Researcher: The target is a bacterial diamine N-acetyltransferase.

Target sequence: MFIKDKTITLRCAEPDDAELIFRWENDRGIWRVSGTHVPYSRFQIEQFLLGNNDLVTAKQLRLMINLNETGESIGCVDIFDYDGINQRAGLGILIDKEHRQQGYAKAALALCIEYLFHDVLLHQVYCSIDETNTESQRLFESLGFELCGKRKDWLKTNERYLDVFEYQLIKEYTNGQNRNKASQ

Starting minibinder: EELSPEMAAFERFRAEFDRALVAFEADPDGEISPELVRALANLIQLFGEHGPRNPEVAEAVRAFYREQRERNGDRFYELKRLAAAELQRREQ

Predicted structure:
């Protein structure tokens, strides 16, 4: 599967990506919006990529973000908790340190959302962003996500508990469907 | 040079896979046999159970995966999806 614009390509992560993913996931300085359980060891990541990286059967799919110009992988988008009955899924993203603040995260999420809404036919996507990650809150708001809730003391850190903000993006329909009618 | 138990298991599962692969490749429109699905699931499971402590097994499964991806393209990913479902059933 390849989803692309002029600058980046999203592709399914493969077992050979495991070393790079391992380094990103274990780098405390990585910028990320976490919404999945990600195995810590390199072998656990490889095992996932060998057998469990599939949206329908495993309810999760990790996509690598590649630069078209160089072929370099610069981050991942995670689709998780796929629910085909309720037509929703969670999103996560990480970008390596050297490629942050260049618009790649916004572009990658936009491509992923287009795929999910128009090919997978989801009704909505969502993400969870801790209170300290204001950069990510602004990013998702810029994509049209709206705050729908807050979970108090949701994440324990060494120093304190953190609140987590819940965001959602509901698909807009252009062909006469009205998802907001009260009769629903 | 005697194979470790884990490499012997790899060789057995690889042989089962290769045997079932014949029908798969001979009929591009045919159903994917349960035997092929189980053999792939066994190889993936072997990696998870023994790969961390056995570099030889880990590399053997990696090489096998790369070979099949190149050899069978999109049909390999269809097979992999069925193997993923089988692995989930094994976990309950």

Modeller: Every structure and change in binding described here is predicted, not measured.

Researcher: What does R69V+R81H do to the binder?

Modeller: It outperforms the start in silico and becomes the incumbent. On helix 3, Val69 gives up arginine's salt bridge to target Glu14. On helix 4, Arg81 rests against target Asp54 and Thr57, whereas His81 hydrogen-bonds to Asp54. Binder Tyr65, Ala84 and Gln88 also gain packing. Neither mutation can be credited alone.

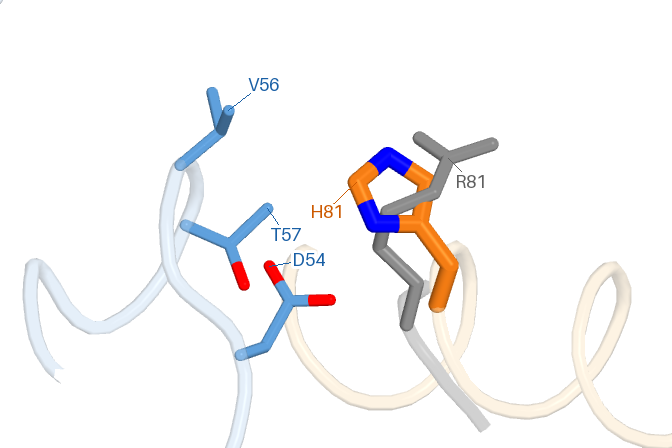
R81H, with the old side chain gray, the new one orange, and target Asp54, Val56 and Thr57 blue. The close-ups each come from a single predicted structure, whose polar contacts are dashed; the description keeps to bonds found in a majority of the models.

Researcher: How about K80S+L87M, both on helix 4?

Modeller: Predicted affinity falls sharply. In the incumbent, Lys80 hydrogen-bonds to the backbone of target Leu49 and lies against Leu50, while binder Leu87 only grazes target Gly51. The mutant cannot be placed reliably. Serine may be too short to replace lysine, though the two mutations are not separated.

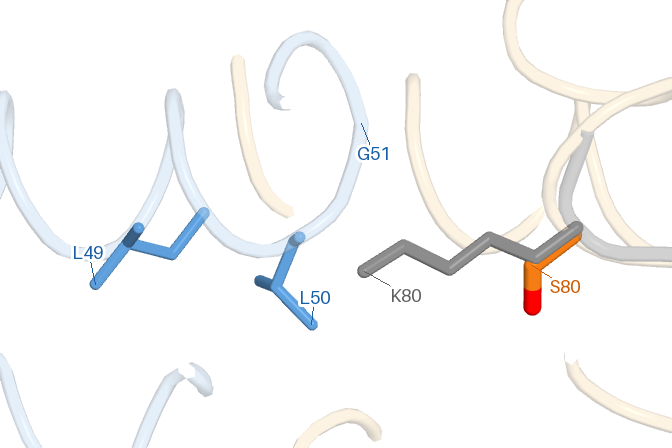
K80S overlaid on the earlier design's pose, with target Leu49, Leu50 and Gly51.

Researcher: And F47L, on helix 2?

Modeller: It badly underperforms the incumbent in silico. Binder Phe47 nestles among target Phe43, Glu46, Gln47 and Leu50, and with leucine no dependable binding mode emerges. Leucine is also hydrophobic, so the site probably needs the ring's size and flat shape.

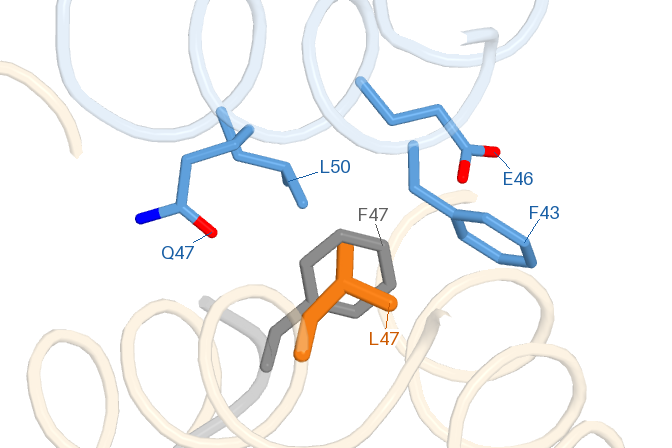
F47L with target Phe43, Glu46, Gln47 and Leu50.

Researcher: What happens with R62N, on helix 3?

Modeller: There is a large fall in predicted affinity. Binder Arg62 lies along target Glu46 and forms a salt bridge with it. The mutant's placement is uncertain, but short, neutral asparagine cannot supply that charge pairing, a likely cause.

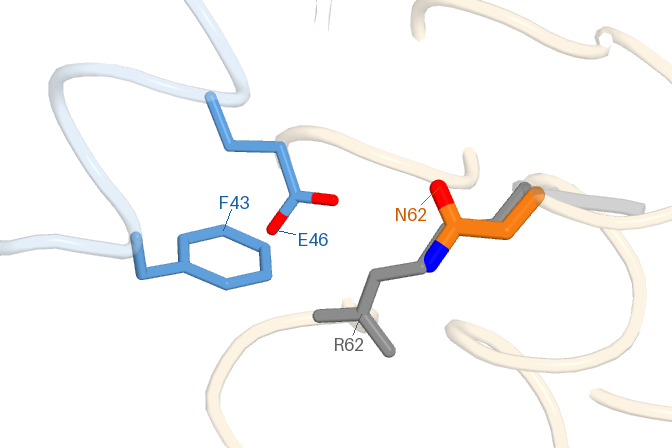
R62N superimposed on the earlier design's pose, beside target Phe43 and Glu46.

Researcher: And Y65A, on the same helix?

Modeller: This mutant underperforms by a wide margin in silico. Binder Tyr65 hydrogen-bonds to target Glu14 and presses against Glu14, Pro15 and Leu50. Alanine has neither hydroxyl nor ring, which may explain why no convincing complex is predicted.

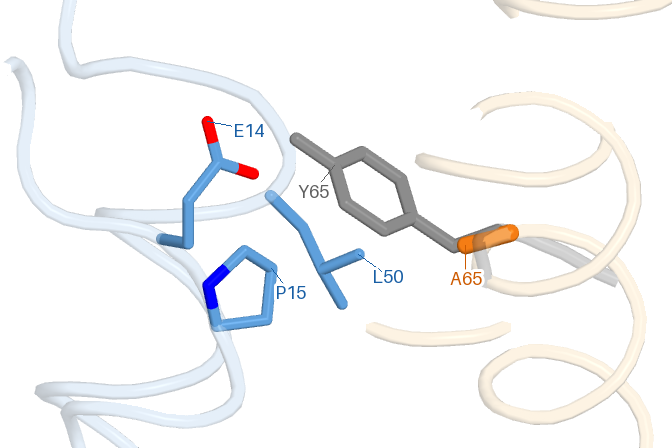
Y65A laid over the earlier design's pose, with target Glu14, Pro15 and Leu50.

Researcher: What about P52E, on helix 2?

Modeller: Predicted affinity rises, so P52E joins R69V+R81H in the incumbent. Like the proline, binder Glu52 sits against target Phe43. Elsewhere, binder Ile44 loses contact with target Gly51, and binder Arg62 is no longer near target Arg42. Less repulsion between those positive charges may help, as might a more helix-friendly residue, but both are inferences.

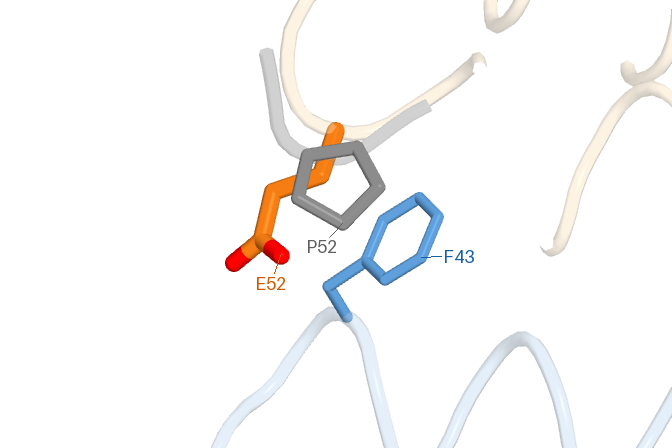
P52E beside target Phe43.

Researcher: How does R66K+Q88S compare with that?

Modeller: It comes out about level in silico and is not kept. On helix 3, Lys66 preserves arginine's salt bridge to target Asp16. On helix 4, Ser88 only brushes target Thr57, where glutamine packs against it, suggesting that this packing adds little.

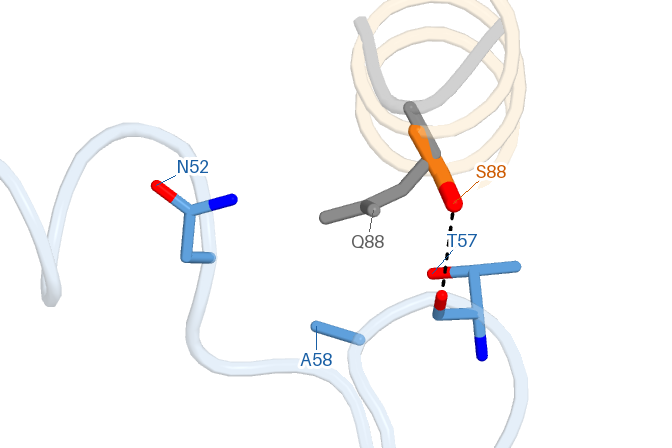
Q88S with target Asn52, Thr57 and Ala58.

Researcher: And A85E, on helix 4?

Modeller: Predicted affinity holds steady, and the incumbent stays. Both alanine and glutamate lean on target Thr57. The added charge finds no new partner, which fits the neutral outcome.

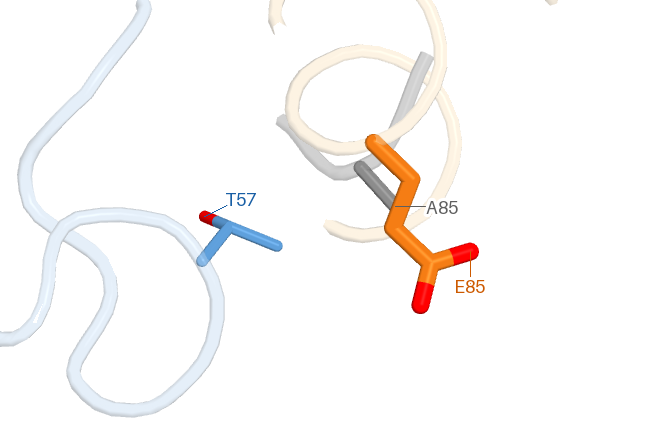
A85E next to target Thr57.

Researcher: What does Q88H do?

Modeller: It roughly ties the incumbent in silico, so glutamine remains. Binder His88 keeps only a glancing touch of target Thr57. As with serine, loosening this contact carries no apparent cost, so the position seems peripheral.

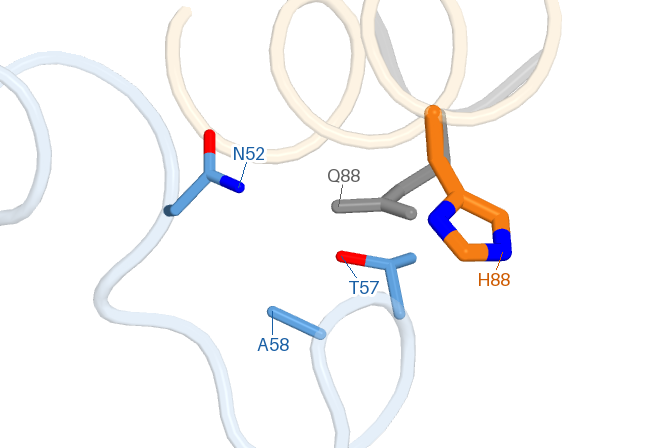
Q88H with target Asn52, Thr57 and Ala58.

Researcher: How about R66N+Y77K?

Modeller: Predicted affinity falls steeply. Binder Asn66 loses the salt bridge to target Asp16. On helix 4, Tyr77 both hydrogen-bonds to and packs against target Glu14, whereas Lys77 merely skims target Met1. Two acidic target residues thus lose partners at once, and either loss could be responsible.

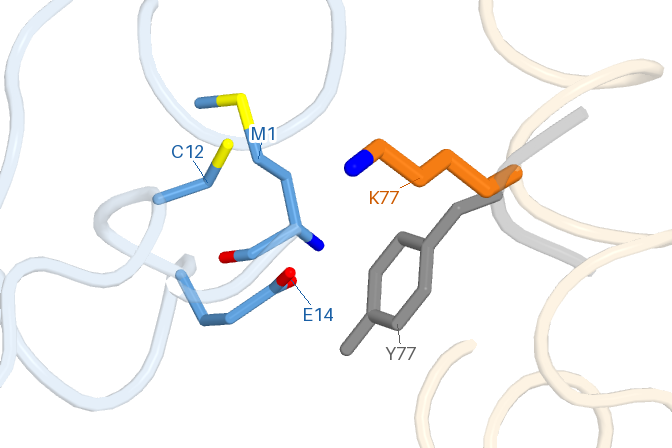
Y77K with target Met1, Cys12 and Glu14.

Researcher: And Y65D+K80I?

Modeller: In silico it underperforms heavily, with no trustworthy bound arrangement. Binder Asp65 would put a negative charge where tyrosine bonds to target Glu14. Binder Ile80 lacks the amino group that lysine offers the backbone of target Leu49. Both look harmful, but this pair cannot distinguish them.

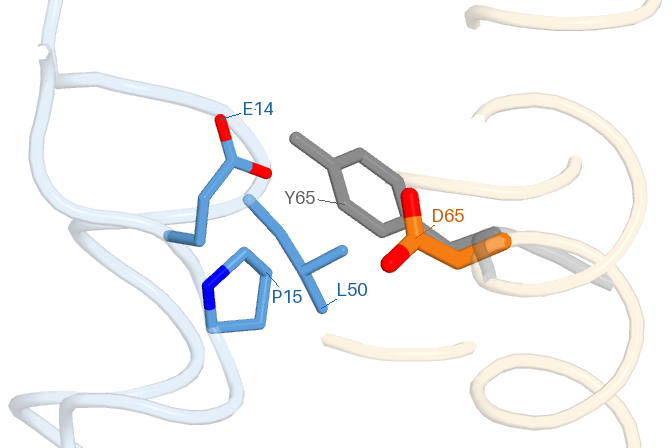
Y65D mapped onto the earlier design's pose, with target Glu14, Pro15 and Leu50.

Researcher: What comes of F47Q?

Modeller: Predicted affinity falls a long way. Binder Gln47 still touches target Phe43 and Leu50 and hydrogen-bonds to Glu46, but loses the ring's packing against target Glu46 and Gln47. The backbones of binder Ile44 and Gly48 gain hydrogen bonds to target Gln47, and Ile44 regains target Gly51. Extra polar contacts apparently cannot replace the aromatic ring, consistent with the leucine result.

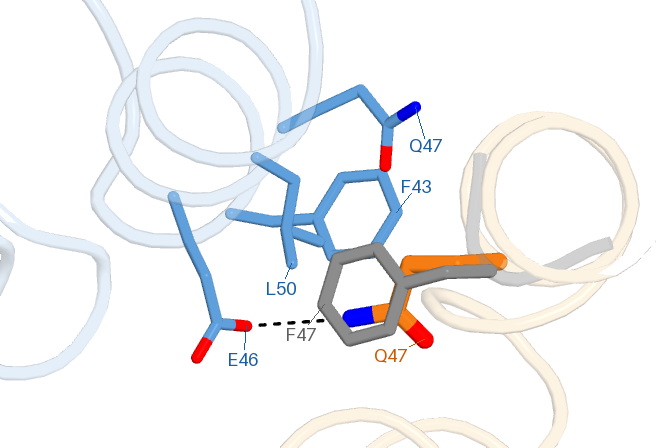
F47Q among target Phe43, Glu46, Gln47 and Leu50.

Researcher: And A84P, on helix 4?

Modeller: Predicted affinity is essentially unchanged, and alanine is retained. Packing at binder position 84 shifts from target Asp54 to Thr57 and Ala58. Binder His81 and Gln88 gain backbone-mediated hydrogen bonds with target Thr57, and binder Ile44 meets target Gly51. Proline's tendency to strain helices might offset those additions; the contacts alone do not explain the tie.

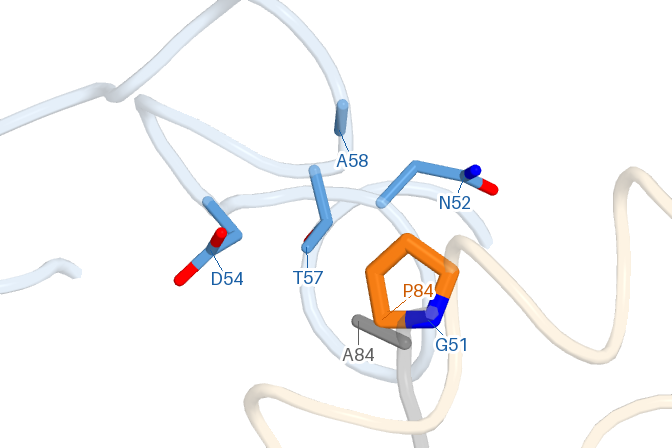
A84P with target Gly51, Asn52, Asp54, Thr57 and Ala58.

Researcher: What does Y65D do by itself?

Modeller: It greatly underperforms the incumbent in silico, so it does not need K80I to do damage. No reliable complex emerges. Aspartate may repel target Glu14, but since neutral alanine also fares badly, losing tyrosine's hydrogen bond and its packing against target Pro15 and Leu50 may be explanation enough.

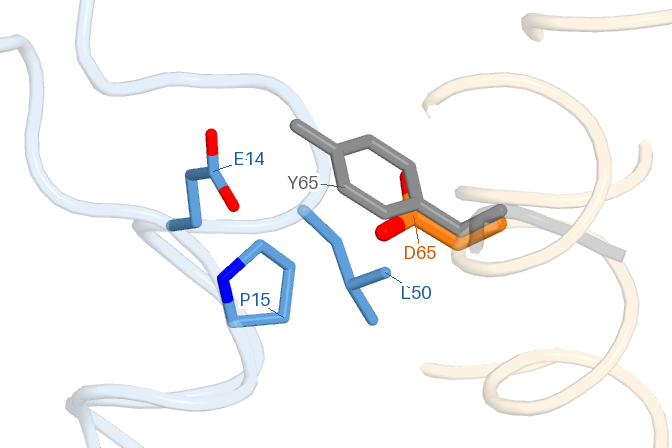
Y65D with target Glu14, Pro15 and Leu50.

Researcher: How does K80L+A84Y fare?

Modeller: Its predicted affinity falls far below the incumbent's, and its position on the target is unresolved. Leucine cannot reproduce binder Lys80's hydrogen bond to target Leu49, while tyrosine may crowd the spot where binder Ala84 meets target Asp54. Their separate effects are unknown.

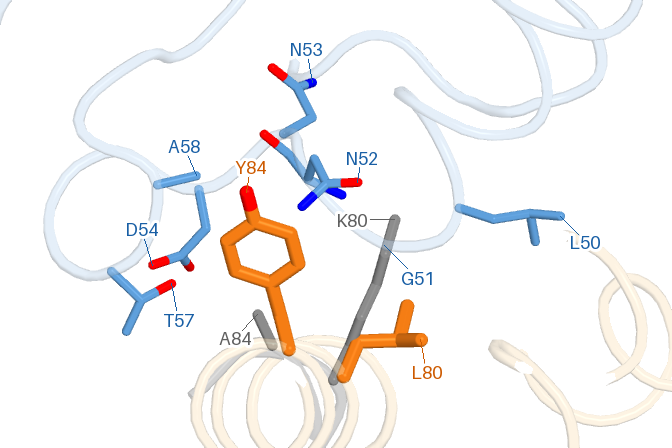
K80L+A84Y overlaid on the earlier design's pose, with target Leu50, Gly51, Asn52, Asn53, Asp54, Thr57 and Ala58.

Researcher: And K80R?

Modeller: It underperforms in silico, though less severely than the double mutants involving this position. Binder Arg80 forms a salt bridge with target Glu14 in place of lysine's contacts with target Leu49 and Leu50, and binder Tyr65 stops packing against Glu14. Positive charge alone seems insufficient; where the side chain reaches probably matters too.

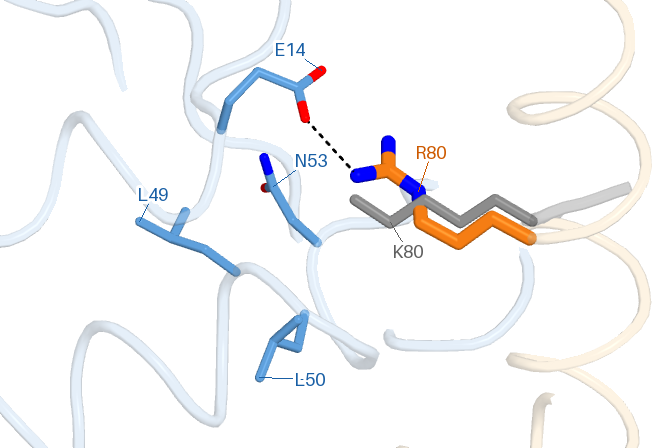
K80R with target Glu14, Leu49, Leu50 and Asn53.

Researcher: What about R66K alone?

Modeller: It is on a par with the incumbent in silico and is not adopted. Either side chain forms the salt bridge to target Asp16, so here the two basic residues appear interchangeable.

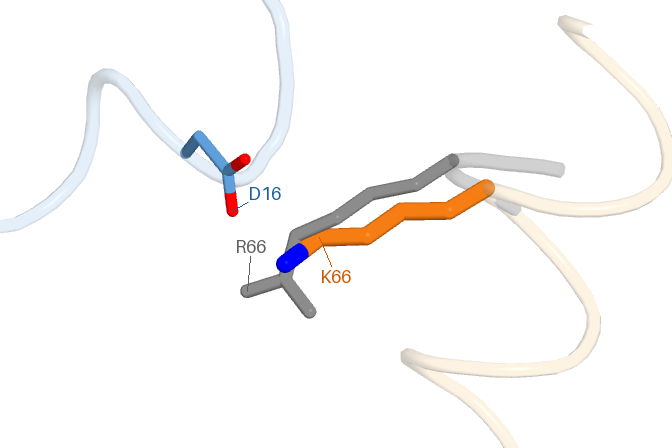
R66K beside target Asp16.

Researcher: And Y65F+H81Y?

Modeller: Predicted affinity falls drastically, leaving no credible pose. Binder Phe65 keeps the ring but lacks the hydroxyl that bonds to target Glu14. The bulkier Tyr81 may disrupt the hydrogen bond that binder His81 makes to target Asp54. Because both change together, the hydroxyl's importance is only suggested.

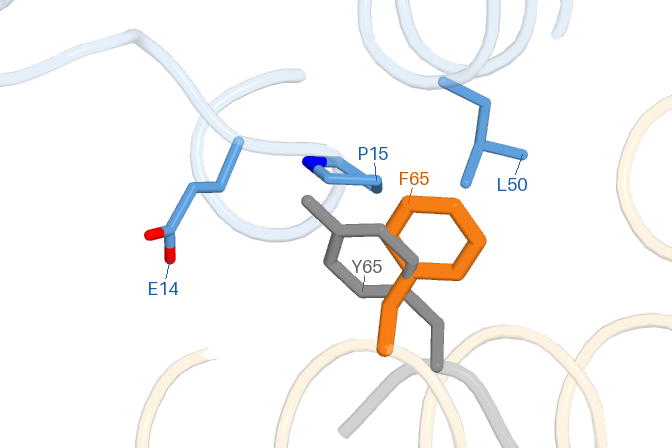
Y65F with target Glu14, Pro15 and Leu50.

Researcher: Which design is best overall?

Modeller: The one carrying P52E+R69V+R81H, which far outperforms the start in silico and has a confidently predicted interface.

Its sequence: EELSPEMAAFERFRAEFDRALVAFEADPDGEISPELVRALANLIQLFGEHGERNPEVAEAVRAFYREQVERNGDRFYELKHLAAAELQRREQ

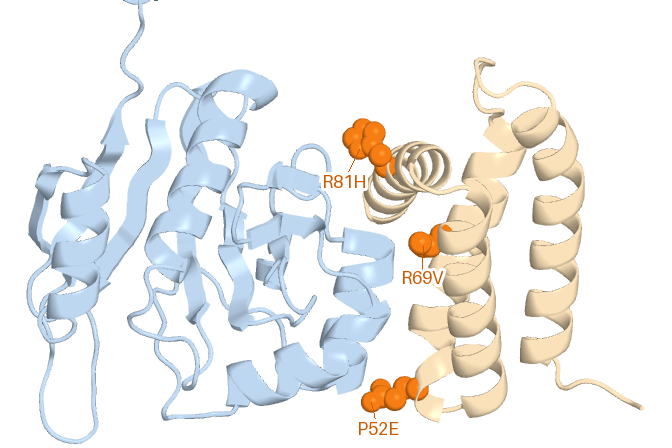
The whole final complex, with the target pale blue, the binder pale orange and side chains that differ from the start as orange spheres.

Researcher: So what does this target want from a binder?

Modeller: The predictions favor aromatic packing around target Phe43, Leu50 and Pro15, flanked by partners for the target's acidic residues. Single mutations give the clearest support to four binder residues: Phe47 for its broad ring, Tyr65 for packing and a hydrogen bond to target Glu14, Arg62 for a long, positive reach to target Glu46, and Lys80 for contact with target Leu50 and the Leu49 backbone.

They also favor glutamate over proline at binder position 52, and accept arginine or lysine at 66, opposite target Asp16. Binder Tyr77 and His81 look useful as hydrogen-bond partners for target Glu14 and Asp54, although that evidence comes only from paired mutations. Binder positions 85 and 88 tolerate the substitutions tried.

The predictions argue against shrinking the aromatic residues, trading them for polar ones, or removing the charge facing target Glu46. Even a swap that preserves charge or adds hydrogen bonds can lower predicted affinity when the original packing is lost.